Mutating a minibinder against Novosphingobium formate dehydrogenase

Target, formate dehydrogenase from Novosphingobium: MSGQTAEKLAYMANQIARNMALDEAPVASVADHIVAFWTPVMIDMLIAEGQSALDPIAAGAIRRIVEGRIPPPQNRATDPQVHGSDAG

Starting binder: SREEIERRLSRAYRRLVRLMRRIARQSPEKAVEVFLNIAAAALEAAESEEQFRNVMKKYRRFARESPEFGRRFYKMAREHQALIRRRAAAA

The predicted pose of the binder on its target:
């Protein structure tokens, strides 16, 4: 918790991704691992400050985590088809 | 919620064990390396006794899947704990 930096968190995420590269769905598996094994503070810090250091699989996993957090739109959208099937 | 967190942990654990077993059919040594590399990264990031205990709590269950992982992981863990304690004593 205290003392962990975005650099260390990116290293951890990249190690997870490297070792799950042979999985049938690496991006999803890395995302599931991070959501399950990391604290919310660690995840928030990686999202906020560590994304530029991520390898492609880890970056995809973080994008998947971020997309899973997005609530339904509250404002007008210029492209309503993005959320047309789920009003939430 | 605490129950949702536990369900996610169990699911992630089962996925990783399934991957380990699939790799182990071709190379038991590679399967151990997968677990070790993930767990070692978490150990290396732990800077305090509390962080160390959290890593041990979450990763020790993999030892049930592989005695070789357990032996190597606990050796790494003892060495890293000693490092944390030396740093705390020098402060």
């Amino acid at each position: 918790m205290s003392g962990q930096t975005a650099e260390k968190l990116a290293y951890m995420a990249n190690q997870i991704a490297r070792n799950m590269a042979l999985d049938e769905a690496p991006v999803a598996s890395v995302a599931d691992h991070i959501v399950a094994f990391w604290t919310p503070v660690m995840i928030d810090m990686l999202i906020a400050e560590g994304q530029s250091a991520l390898d492609p699989i880890a970056a995809g996993a973080i994008r998947r985590i971020v997309e899973g957090r997005i609530p339904p739109p509250q404002n007008r959208a210029t492209d309503p088809q993005v959320h047309g099937s789920d009003a939430g | 919620s605490r129950e949702e967190i536990e369900r996610r942990l169990s699911r992630a654990y089962r996925r990783l064990v399934r991957l380990m077993r699939r790799i182990a059919r071709q190379s038991p040594e590679k399967a151990v390396e997968v677990f070790l590399n993930i767990a070692a990264a978490a150990l290396e990031a732990a800077e305090s006794e509390e962080q160390f205990r959290n890593v041990m709590k979450k990763y020790r269950r993999f030892a049930r899947e592989s005695p070789e992982f357990g032996r190597r992981f606990y050796k790494m863990a003892r060495e890293h704990q000693a490092l944390i304690r030396r740093r705390a004593a020098a402060a």

All structures and outcomes here were computed, and none was measured at the bench.

1. The first variant carried the binder mutations Ile38→His/Gln51→Asp. Ile38, on helix 2, had rested against target Ile16, Asn19 and His33, while Gln51 grazed target Gln4. The pair was predicted to weaken binding greatly, so the starting design remained the baseline. No reliable complex emerged, possibly because a polar ring suited that partly hydrophobic patch poorly.

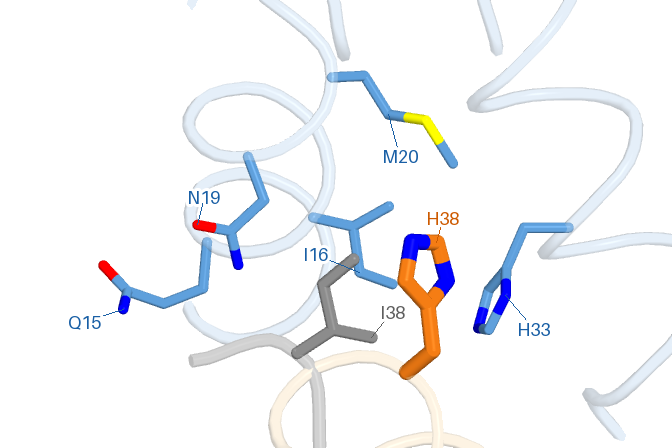
Ile38→His, with the old side chain gray, the new one orange and target residues, including Ile16, Asn19 and His33, blue. Throughout, dashed lines are the polar contacts of just the one model drawn; the description keeps to bonds found in a majority of the models.

2. Arg22→Phe/Glu47→Arg replaced an arginine hydrogen-bonded to the backbone of target Leu22 and a loop glutamate salt-bridged to target Lys8. This sequence was modelled as binding far more loosely and was dropped. It found no convincing placement; putting a positive charge beside that lysine may have contributed.

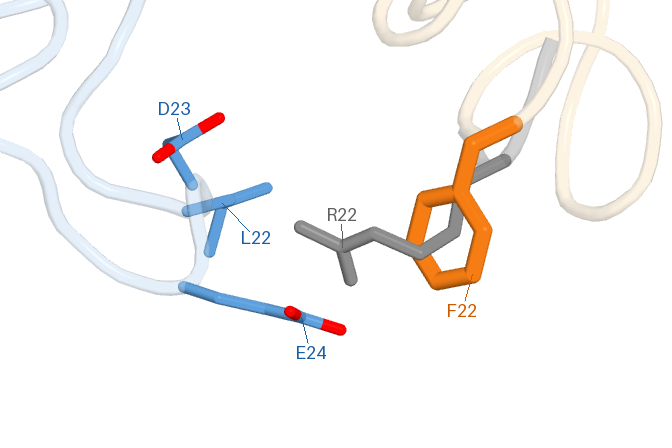
Arg22→Phe, overlaid on the earlier pose near target Leu22, Asp23 and Glu24.

3. Val34→Arg/Ala41→Leu changed helix 2 residues that had touched target Asn19 and Met12, respectively. The predicted interface bound far better, and this became the baseline. The binder shifted, with Leu41 spanning target Met12, Gln15 and Ile16, and Arg34 still against Asn19. Hydrogen bonds formed to target Ser2 and Gln4, while one to His33 disappeared. Leucine plausibly filled hydrophobic space that alanine had left empty, although neither mutation was tested alone.

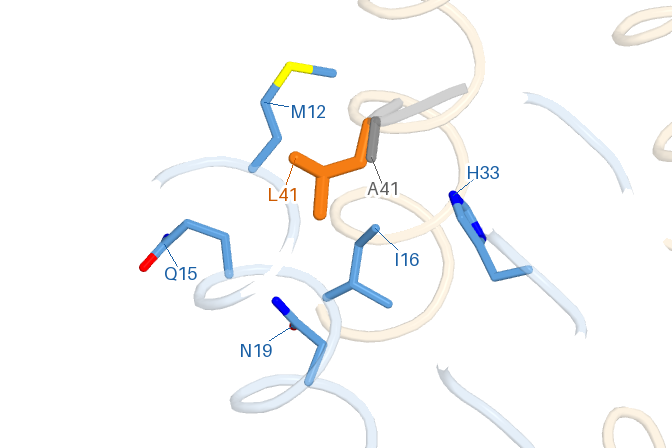
Ala41→Leu near target Met12, Gln15 and Ile16, with the old binder overlaid on the new pose.

4. Arg18→Lys/Leu41→Lys altered an arginine with no stable contact and the leucine lying across target Met12, Gln15 and Ile16. Predicted affinity fell far below the baseline, which was kept. The complex could not be placed reliably, and burying a charge at binder position 41 seemed the likelier cause.

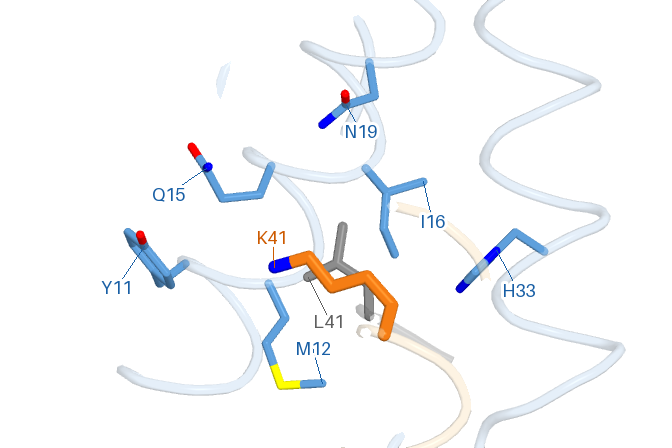
Leu41→Lys, overlaid on the earlier pose near target Met12, Gln15 and Ile16.

5. Arg34→Glu/Leu41→Phe revisited the residues facing target Asn19 and the Met12 patch. The pair was computed to weaken binding sharply and was discarded. With no dependable structure, the cause stayed open: the ring may have been too bulky, or the acid unwelcome.

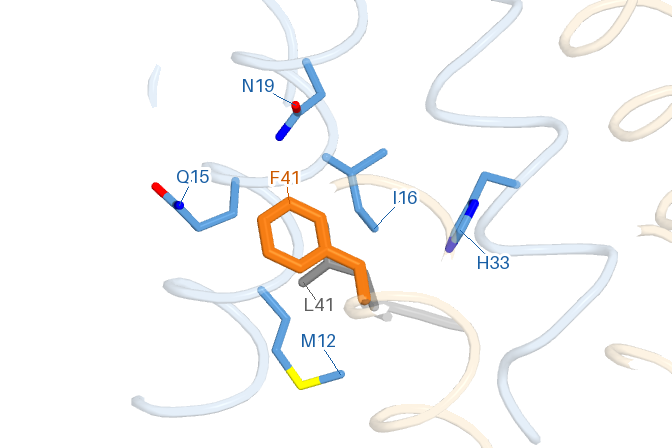
Leu41→Phe, overlaid on the earlier pose near target Met12, Ile16 and His33.

6. Next came Leu19→Tyr/Glu44→Phe. Leu19 had touched target Asp23; Glu44 had salt-bridged target Lys8, leaned on Met12 and made a backbone hydrogen bond to Gln4. The sequence was predicted to bind much more loosely and was rejected. Tyr19 gained a hydrogen bond to the backbone of target Asn19, but Phe44 only brushed the target, and binder Glu47 lost its bond to target Gly3. Losing the polar network around binder Glu44 probably outweighed the gain.

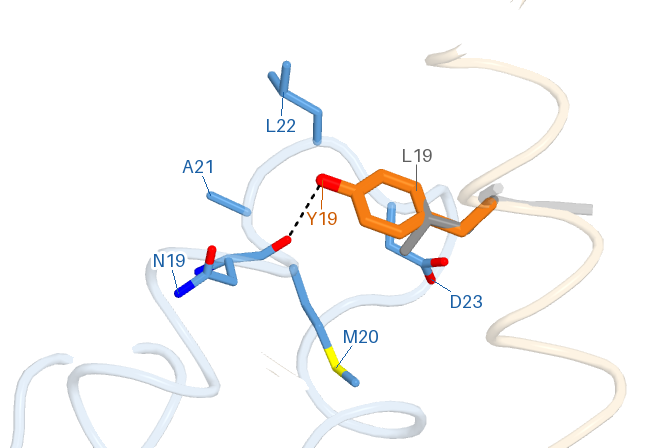
Leu19→Tyr beside target Asn19, Met20, Leu22 and Asp23.

7. Arg22→Leu/Arg34→Lys replaced the arginines contacting the target's Leu22 backbone and Asn19. The modelled interface bound about as well, leaving the baseline unchanged. Lys34 still met target Asn19, while the new leucine made no lasting contact. The backbone bond appeared dispensable, or was offset by new packing from binder Arg11 and Arg15 against target Asp32.

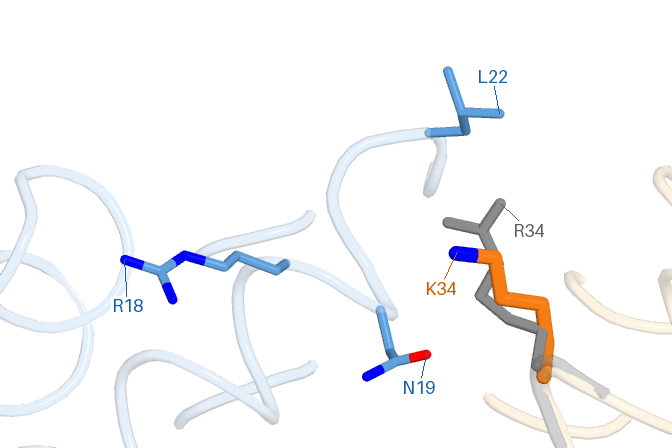
Arg34→Lys beside target Arg18, Asn19 and Leu22.

8. Ile5→Thr/Arg34→Val changed a residue with no steady contact and restored the original valine beside target Asn19. Predicted affinity rose greatly, making this the baseline. Val34 touched the same asparagine, and Thr5 stayed off the interface. Helix 1 gained contacts with target Ala28, Asp32 and Ala36, while binder Lys58 left target Phe37. A compact valine may have let the binder settle better, though Thr5 could have contributed. This also pointed to Leu41 as the useful mutation in variant 3.

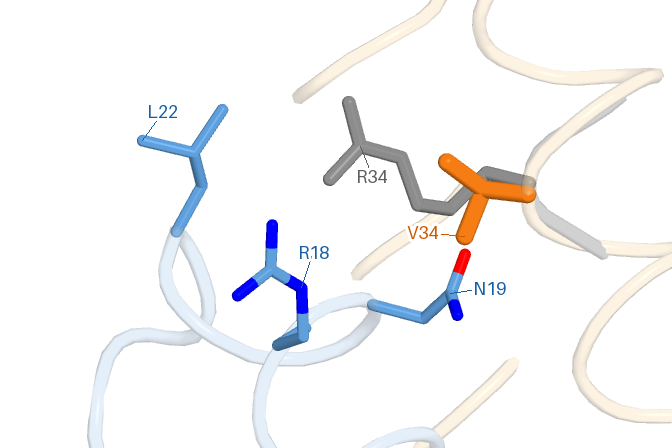
Arg34→Val beside target Arg18, Asn19 and Leu22.

9. Phe35→Leu/Lys58→Val involved two residues without steady target contacts in the baseline. The pair was predicted to strengthen binding and was carried forward. Val58 now met target Phe37, and binder Gln51 hydrogen-bonded to that residue's backbone, although some packing against target Ile16 and Leu22 was lost. A nonpolar neighbour likely suited the aromatic ring, but Leu35, still off the interface, might have acted through the binder's fold.

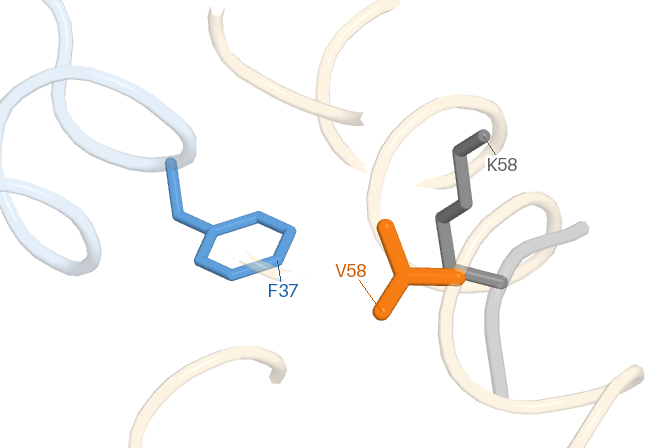
Lys58→Val beside target Phe37.

10. Arg11→Ser/Tyr59→Leu replaced a salt-bridge partner of target Asp32 and a ring resting on target Phe37. The sequence was expected to bind about as tightly, and the baseline stood. Ser11 hydrogen-bonded to the aspartate, perhaps compensating for the bridge. Leu59 hardly reached the phenylalanine, which had other binder residues around it.

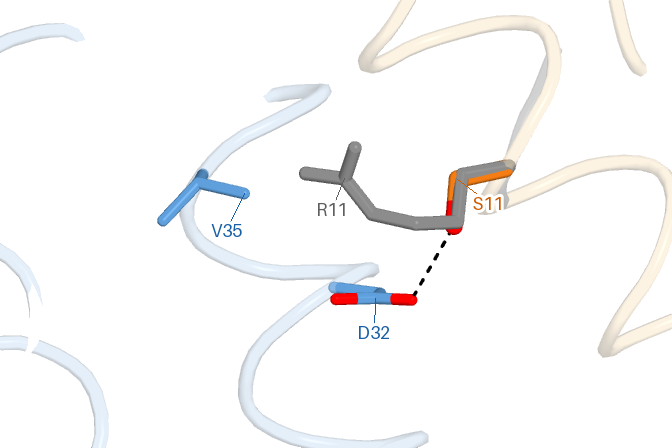
Arg11→Ser beside target Asp32 and Val35.

11. Arg22→Val/Glu47→Gln followed. Arg22 had contacted target Leu22 and Glu24, and Glu47 had hydrogen-bonded to target Ser2 and Gly3. The computed interface bound much the same, so neither mutation was kept. Both new residues only skimmed the target, suggesting that these peripheral hydrogen bonds added little.

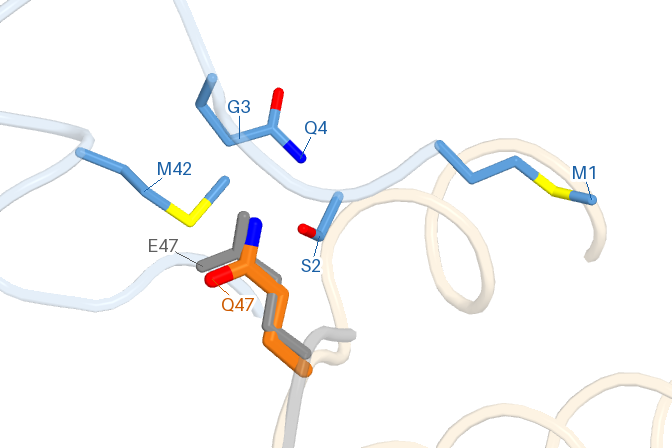
Glu47→Gln beside target Ser2, Gly3 and Gln4.

12. Leu19→Tyr/Val55→Ile enlarged a leucine lying against target Met20 and Asp23 and a valine against target Phe37. Predicted affinity stayed near the baseline, which was retained. Tyr19 again bonded to the target's Asn19 backbone, and Ile55 kept the aromatic contact. The tyrosine's tolerance here made Glu44→Phe the likelier culprit in variant 6.

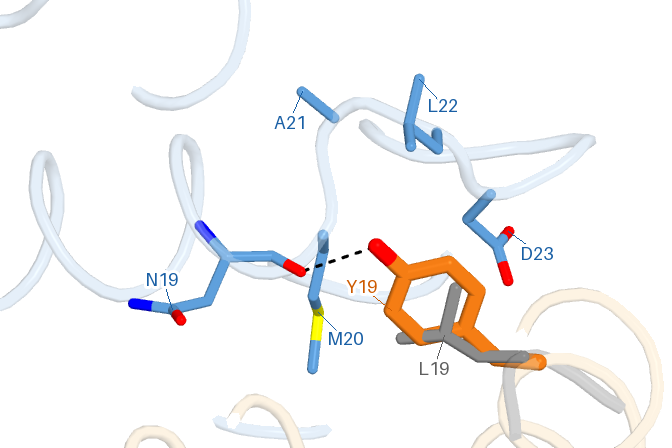
Leu19→Tyr with target residues Asn19 through Asp23.

13. Ile38→Gln/Ala45→Tyr changed helix 2 where Ile38 had met target Asn19 and Met20, and Ala45 target Trp38. The pair was predicted to weaken binding severely and was set aside. Gln38 hydrogen-bonded to target Asn19, and Tyr45 reached target Met12, His33, Phe37, Trp38 and Met42. However, binder Asn37 and Glu44 lost their hydrogen bonds to target Asn19 and Gln4. The tyrosine may have wedged the helix out of place, or position 38 may have needed a nonpolar residue, consistent with variant 1.

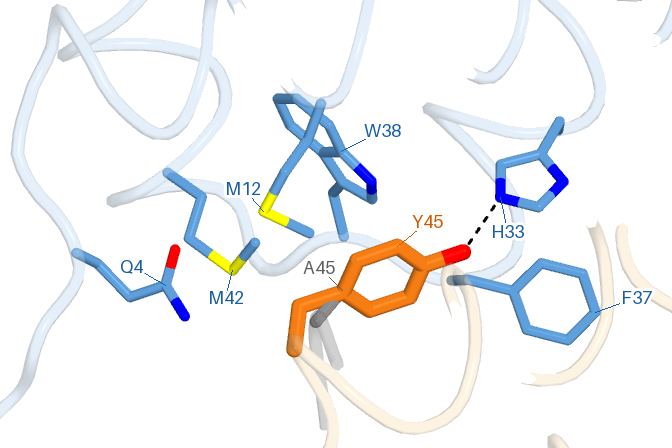
Ala45→Tyr among target Met12, His33, Phe37, Trp38 and Met42.

14. Asn37→His/Glu47→Tyr exchanged one residue hydrogen-bonded to target Asn19 and another bonded to target Ser2 and Gly3. The sequence bound with roughly unchanged tightness in the predictions and was not adopted. His37 preserved its hydrogen bond, while Tyr47 lay against target Gln4, perhaps offsetting lost polar contacts, including binder Glu44's backbone bond.

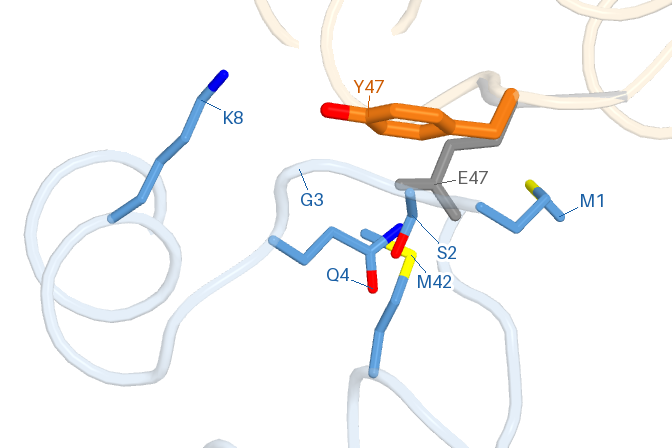
Glu47→Tyr beside target Ser2, Gly3, Gln4 and Lys8.

15. Arg8→Val/Val55→Ala shortened an arginine touching target Val35 and Ala36 and a valine touching target Phe37. The predicted interface bound about equally well, and the baseline held. Both smaller residues kept their partners, although binder Leu9 lost contact with target Phe37. Modest nonpolar side chains apparently sufficed.

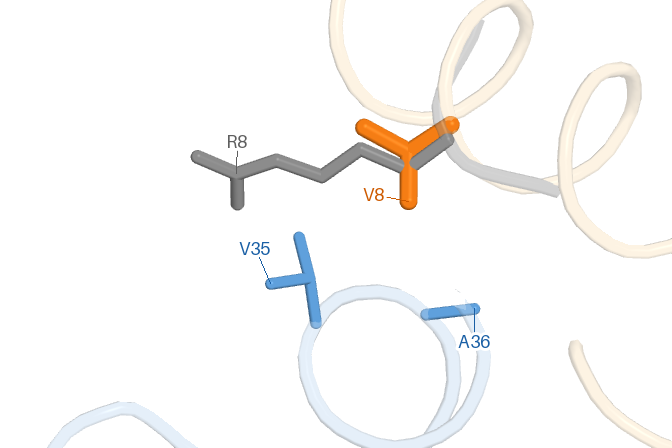
Arg8→Val beside target Val35 and Ala36.

16. Leu41→Val/Val55→Leu trimmed the residue spanning target Met12, Gln15 and Ile16 and enlarged one facing target Phe37. Computed affinity remained around the baseline, so neither mutation was retained. Val41 lost target Gln15 but kept Met12 and Ile16, suggesting that the hydrophobic contacts mattered more. Leu55 stayed against the phenylalanine.

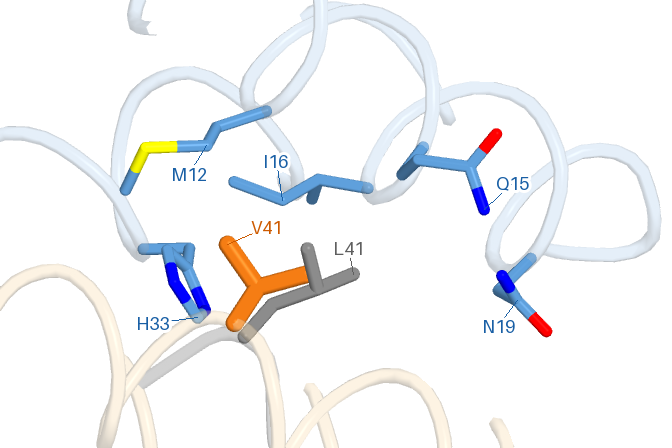
Leu41→Val beside target Met12, Gln15 and Ile16.

The best design overall was variant 9, carrying Ile5→Thr/Phe35→Leu/Ala41→Leu/Lys58→Val. It had a confidently modelled interface and was predicted to bind far better than the start.

Final binder: SREETERRLSRAYRRLVRLMRRIARQSPEKAVEVLLNIAALALEAAESEEQFRNVMKVYRRFARESPEFGRRFYKMAREHQALIRRRAAAA

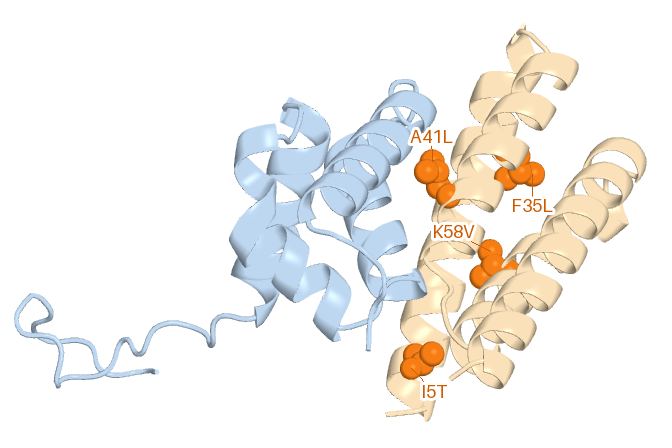
The final complex, with the target pale blue, the binder pale orange and side chains that differ from the start as orange spheres.

The predictions favored a binder anchored by helix 2, with a medium aliphatic residue at position 41 against target Met12 and Ile16. They also favored Val34, Ile38 and a hydrogen-bonding residue at 37 around target Asn19, Glu44 opposite target Lys8, and a small residue at 45. On helix 3, nonpolar residues at 55 and 58 suited target Phe37, with 55 accepting several sizes. Binder positions 8, 11, 22 and 59 tolerated substitution, as did 47 with neutral replacements.

Because mutations came in pairs, the things to avoid remained inferences: lysine or an aromatic ring at binder position 41, polar residues at 38, bulky rings at 44 or 45, charge at 34, and a positive residue at 47 near target Lys8. Extra contacts alone did not ensure better predicted binding.